Client: My target is a VOC family protein from Alphaproteobacteria: MADHGTFHWNELSTTDVEGAKAFYSEVVGWSYDEMPNMSGGTYWIAKSGDAMAGGLMDMPEAAPAGTPPHWMSYLAIDDVDSAIAKVPGLGGTVLVEAFDIPNIGRMAVIQDPQGAVISLMTPAAQG

The starting design is a 63-residue minibinder: KKKKSSDDEKKEKKALIYFILQNIFAFAMMMFMMDSGSEDSDEEAEEFFKYMEEIMKKILEKL

Modelled complex:
């Protein structure tokens, strides 16, 4: 069972990933493992001890000019289709309808009524 | 009062969604790479990357 309603992952998109790594290393005590990022640049896994804490990456080139550095959050949801069906009636917006990523999960993107964007994910079945 | 056309609003929404999908793509690639390990990863990663680009194109075409 996925941990419904909990943050599954958080990742930083930033204009200076090396500066961010140094900053959070000092502030939080993170260390980092490097991963390839086929979109360009490097994806860094932040770790608190042995625990994975989140991802850090350079802002994608496709980002609109002036996009500020930001964290993207991914919430684990048992049934993303049922969750997003509620969104318009509650004053939110479904920015990206649910879609499957094989072996990873079913994803959607929503915006709350105040404008905050967050990703929802039903992780792929284990086993 | 400036009023954006519906075409301008669609382009802005499409750019935002494309950017969000780029973030999701990086997340998905990270999960794929962690799941598959380092063996054979270059070829499998390229196939996964191409598949994700196809998904992204299909989503953007619906907008």
């Amino acid at each position: 069972m996925a941990d419904h309603g909990t943050f599954h992952w958080n990742e930083l998109s930033t204009t200076d990933v090396e500066g961010a790594k140094a900053f959070y290393s000092e502030v939080v005590g993170w260390s980092y493992d490097e991963m390839p990022n086929m979109s360009g640049g490097t994806y860094w896994i932040a770790k608190s001890g042995d625990a994975m804490a989140g991802g850090l990456m350079d802002m994608p080139e496709a980002a609109p000019a002036g996009t500020p550095p930001h964290w993207m959050s991914y919430l684990a949801i048992d049934d993303v289709d049922s969750a997003i069906a509620k969104v318009p009636g509650l004053g939110g917006t479904v920015l990206v309808e649910a879609f499957d990523i094989p072996n990873i999960g079913r994803m959607a993107v929503i915006q709350d009524p105040q404008g905050a964007v967050i990703s929802l994910m039903t992780p792929a079945a284990q086993g | 009062k400036k009023k954006k056309s519906s075409d301008d609003e669609k382009k802005e929404k499409k750019a935002l969604i494309y950017f969000i999908l780029q973030n999701i793509f990086a997340f998905a690639m990270m999960m794929f790479m962690m799941d598959s390990g380092s063996e054979d990863s270059d070829e499998e990663a390229e196939e996964f990357f191409k598949y994700m680009e196809e998904i992204m194109k299909k989503i953007l075409e619906k907008l």

How does it sit?

Consultant: The structures and binding effects we discuss are all predicted, not measured. The binder's first helix lies across the target's strands and nearby loops, setting F27 against target W9, Y74, M107 and M121. Its second helix covers the region around target F99 and I101.

Client: How does I20Y with M30F rank against the start?

Consultant: Level in predicted binding, so the start remains the current lead. Both first-helix positions keep their partners, while Y20 adds target L95 and V117 and F30 adds target M52. There seems to be room for rings, but no reward for them.

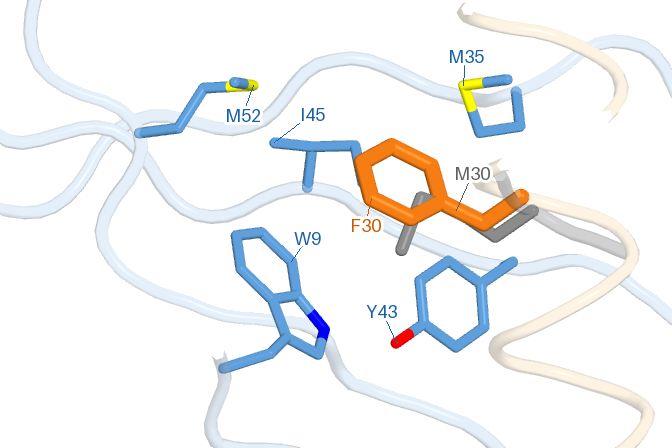
M30F beside target W9, M35, Y43, I45 and M52, with the old side chain gray, the new one orange and target residues blue. Only one of the repeated predictions is pictured each time, with dashes for its possible hydrogen bonds; the description keeps to bonds found in a majority of the models.

Client: Can L21M with E46A out-bind the current lead?

Consultant: No, the prediction is a tie, and neither is kept. The flexible methionine retains leucine's contact with target F99 and reaches V96, which binder I17 lets go. Position 46, on the second helix, has no lasting target contact either way.

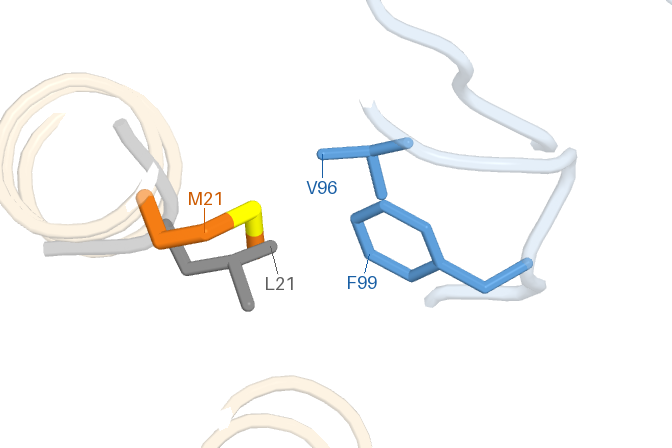
L21M beside target V96 and F99.

Client: Does F19L with A26I compromise binding?

Consultant: No, it is predicted to match the current lead, which stays. Binder F19 rests on target H70 and the loop from M59 to T67, whereas the smaller leucine only grazes that area. I26 meets target Y43 and M57 as alanine does. The contacts don't explain why losing the ring carries no net cost.

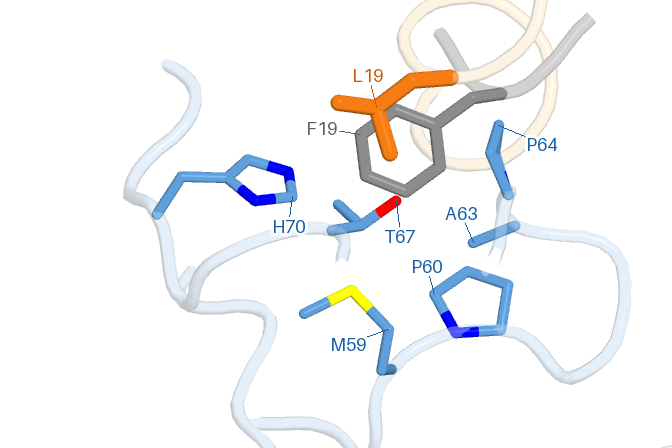
F19L beside target M59, P60, A63, P64, T67 and H70.

Client: Which direction does binding move with N23E and M31L?

Consultant: Upward in the prediction, and both are carried forward. Midway along the first helix, E23 keeps asparagine's hydrogen bonds to target S13 and, through the backbone, Y74. It adds one to H70 and lies against P60 and H70. L31 meets target I104 as methionine does. Glutamate's longer reach plausibly helps, though this step doesn't separate the two substitutions.

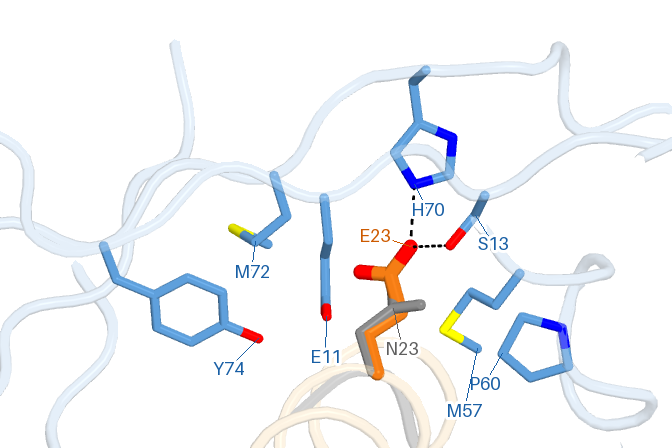
N23E beside target S13, P60, H70 and Y74.

Client: Where do I24H, L31G and M34F together rank?

Consultant: Far below the current lead in predicted binding, so they are dropped. In the lead, binder I24 touches target Y74 and M107, L31 touches I104, and M34 touches M35 and M52. The variant cannot be placed reliably, so its contacts are unknown. A polar histidine in a greasy site or a helix-loosening glycine could be responsible.

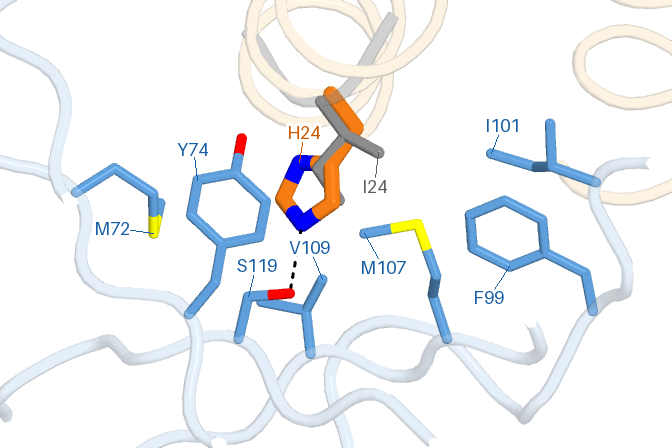
I24H beside target M72, Y74, F99 and M107.

Client: Can F27L, L31Q and F48W beat the current lead?

Consultant: No, they are predicted to fall far short and are discarded. L27 keeps target W9 and Y74 but loses M121. Q31 puts a polar amide against target I104, and on the second helix W48 keeps target I101 but loses I104. Poorer hydrophobic coverage of this patch is a likely cause.

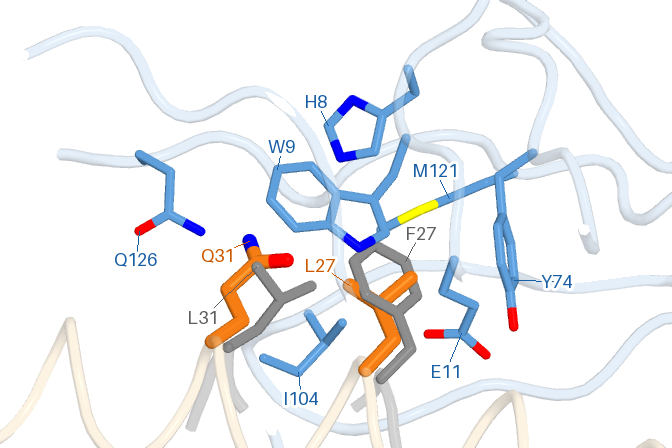
F27L and L31Q beside target W9, Y74, I104 and M121.

Client: Does F19E with M30V cost any binding?

Consultant: No, computed binding is about equal, and the current lead stands. E19 gives up some loop packing but hydrogen-bonds to target H70. The shorter V30 loses target W9 while keeping M35, Y43 and I45. The new bond may offset the lost packing.

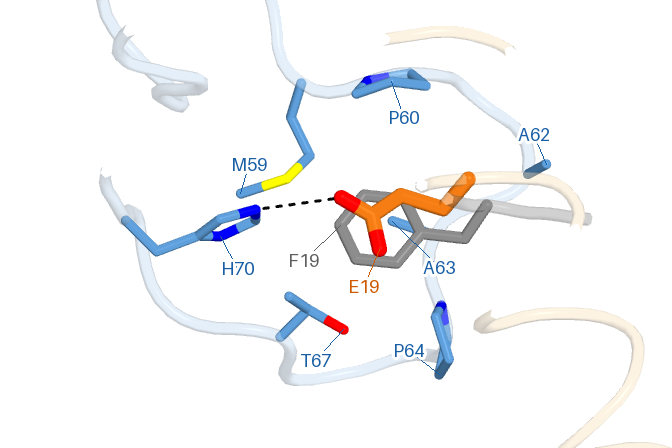
F19E beside target P60, A63 and H70.

Client: Which way does binding go with A15Q and Y51M?

Consultant: Upward, by prediction, making this the current lead. Binder A15 has no steady partner, but Q15 reaches the target loop, touching P64 and hydrogen-bonding to the A62 backbone. Binder Q22 also gains bonds to the backbone of target E61 and A62. M51, like tyrosine, rests on target P102. Amides suit exposed backbone, which may explain the gain, although M51 could contribute.

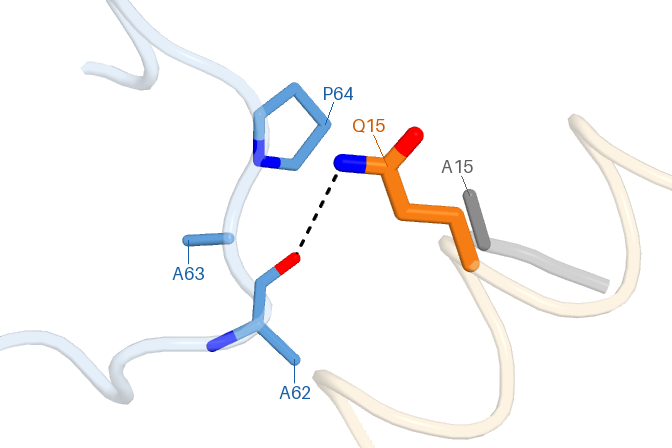
A15Q beside target A62, A63 and P64.

Client: How does Q15W with M34R compare?

Consultant: It ranks below the current lead in modelled binding and is set aside. W15 touches target A62 without the hydrogen bond, and binder Q22 loses both its loop bonds. R34 keeps target M52 but loses M35, bringing a charge to a nonpolar patch. Either change could hurt.

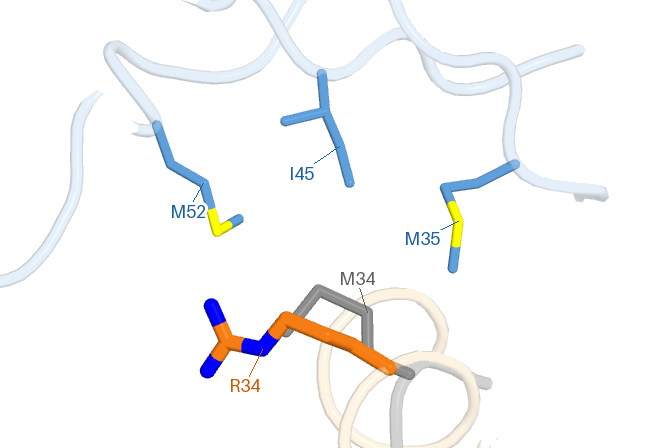
M34R beside target M35, I45 and M52.

Client: Can F27V with I59R out-bind the current lead?

Consultant: No, its predicted binding falls far short, so the lead holds. V27 loses target M121 and sits against W9, E11 and Y74. Near the end of the second helix, R59 keeps target F99 but trades V96 for a hydrogen bond to the E97 backbone. Valine probably underfills the ring's space, though arginine may share the blame.

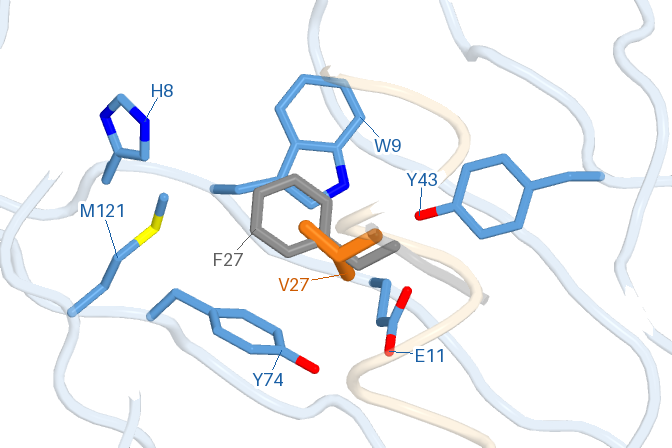
F27V beside target W9, E11, Y74 and M121.

Client: Do F32Y, M34L and I59W compromise binding?

Consultant: Yes, they are expected to weaken it, and none is kept. Position 32 only brushes target I104 with either ring. L34 adds target I45 to M35 and M52, and W59 retains target V96 and F99. Binder E23 loses its backbone hydrogen bond with target Y74, but the local contacts offer no clear explanation.

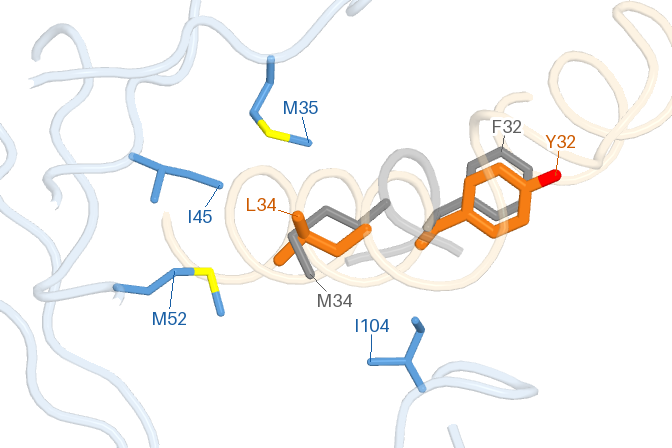
M34L and F32Y beside target M35, I45, M52 and I104.

Client: Where does binding move with M34S and I55F?

Consultant: Sharply downward in the prediction, so both are left behind. The small, polar S34 loses target M52 and scarcely reaches M35. On the second helix, F55 lies on target D100 and P102 instead of isoleucine's partner, F99. Giving up two hydrophobic contacts may account for the drop.

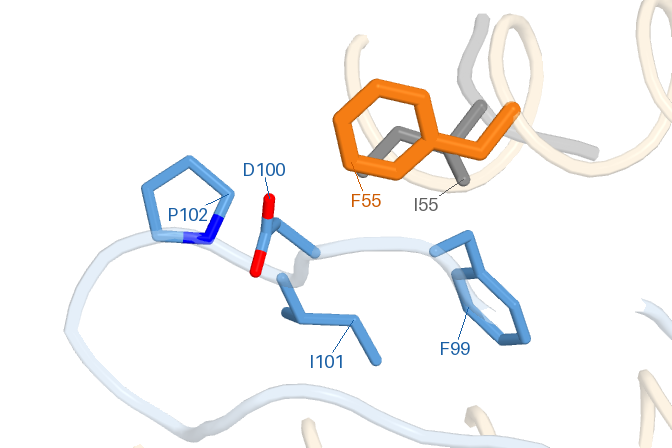
I55F beside target F99, D100, I101 and P102.

Client: How should I rank I17V, E23Q and M33A together?

Consultant: Level with the current lead in computed binding, so nothing changes. V17 still meets target V96, while A33 only skims target M35, which methionine rests against. Q23 preserves glutamate's hydrogen bonds to target S13, H70 and Y74, suggesting that reach and bonding matter more here than charge.

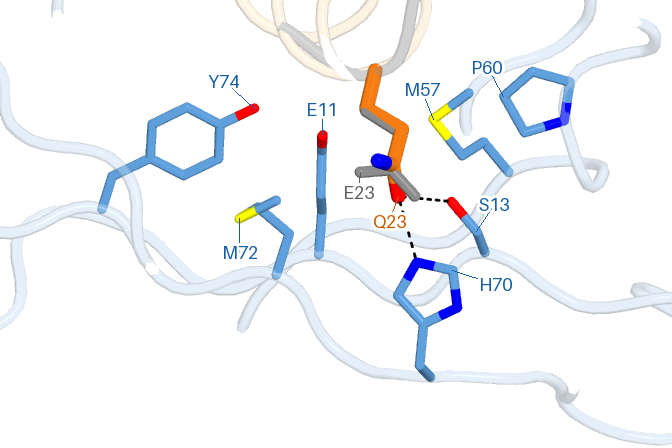
E23Q beside target S13, P60, H70 and Y74.

Client: Can Q15H with F48H bind better than the current lead?

Consultant: No, it is predicted to fall short and isn't adopted. H15 loses hold of target A62 and P64, and binder Q22's loop bonds vanish, as does E23's bond with target Y74. The more polar H48 hardly engages target I101 and I104, both covered by phenylalanine. Both sites may contribute.

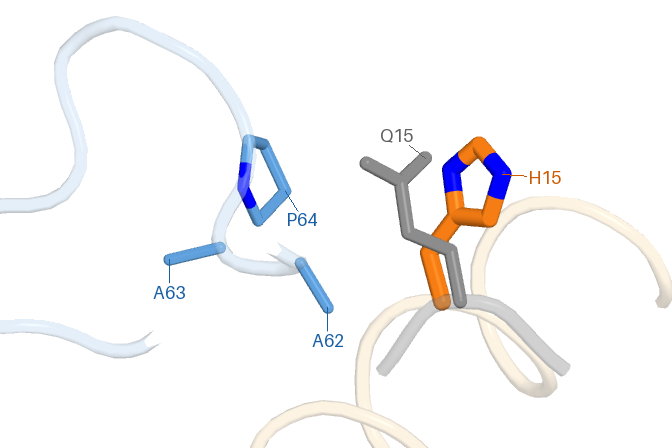
Q15H beside target A62, A63 and P64.

Client: Is binding compromised by F27L, L31F and I59Y?

Consultant: Yes, modelled binding is weaker, and the current lead stays. L27 again loses target M121, while F31 extends beyond target I104 to H8, W9 and M121. Y59 keeps target V96 but exchanges F99 for E97, bonding to its backbone. The ring at 31 may partly stand in for the one removed at 27.

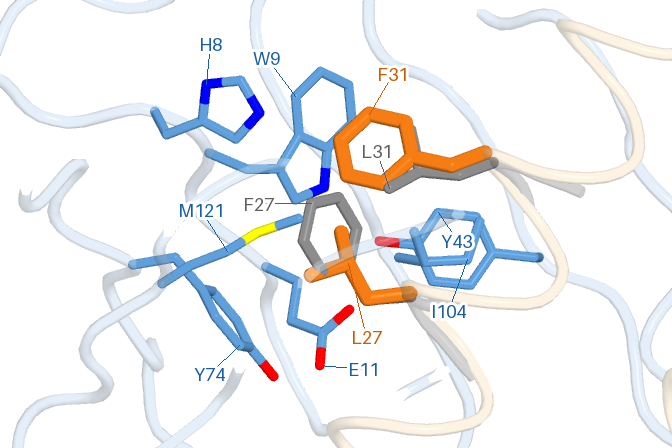
F27L and L31F beside target H8, W9, Y74, I104 and M121.

Client: Which direction does binding take with Y18K, S36K and F49D?

Consultant: Upward, as predicted, and all three are kept. K18 touches target A62 as tyrosine does, position 36 has no steady contact before or after, and D49 gives up phenylalanine's contact with target S39. These contacts don't explain the gain, though K18 might be attracted to nearby target E61.

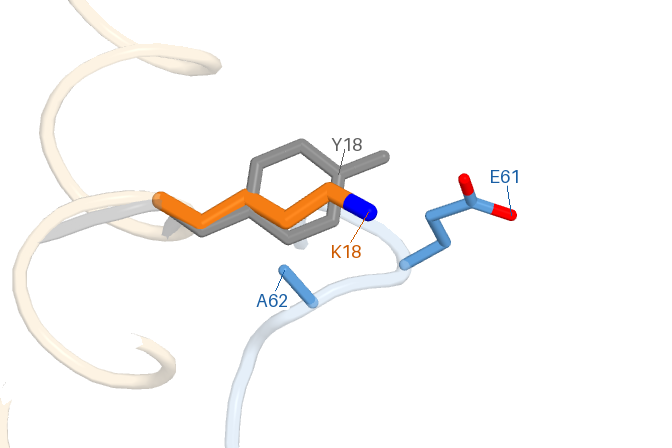
Y18K beside target E61 and A62.

Client: Which design is best overall?

Consultant: That one, carrying A15Q, Y18K, N23E, M31L, S36K, F49D and Y51M. It has a confidently modelled interface and is predicted to bind far better than the start: KKKKSSDDEKKEKKQLIKFILQEIFAFAMMLFMMDKGSEDSDEEAEEFDKMMEEIMKKILEKL

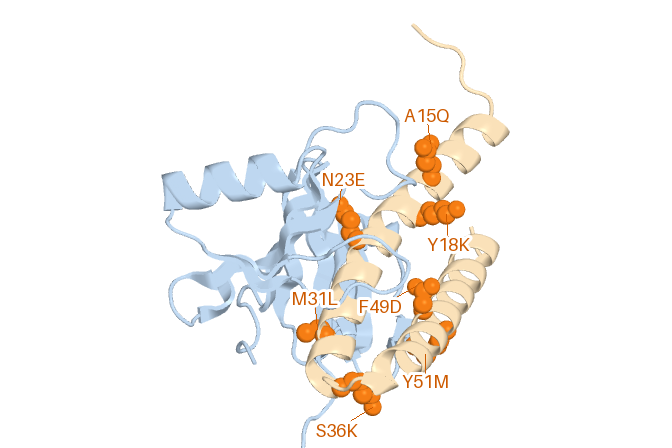
The final complex, with the target pale blue, the binder pale orange and side chains that differ from the start as orange spheres.

Client: What does this target want from a binder?

Consultant: The predictions favor a hydrophobic helical face with a few well-placed hydrogen bonds, though every step combines substitutions, so single-position preferences are inferred. On the binder's first helix, that means nonpolar I24 and L31, an aromatic F27 against target W9, Y74 and M121, and M34 against target M35 and M52. On the second, F48, I55 and I59 cover the target's stretch from V96 to I104.

For hydrogen bonds, they favor glutamines at binder 15 and 22 facing the backbone of target E61 and A62, and glutamate or glutamine at 23 reaching target S13 and H70. Binder positions 19, 20, 21, 26 and 30 appear tolerant. The predictions argue against shrinking F27, putting rings at 15, 55 or 59, or placing polar side chains at 24, 31, 34 or 48.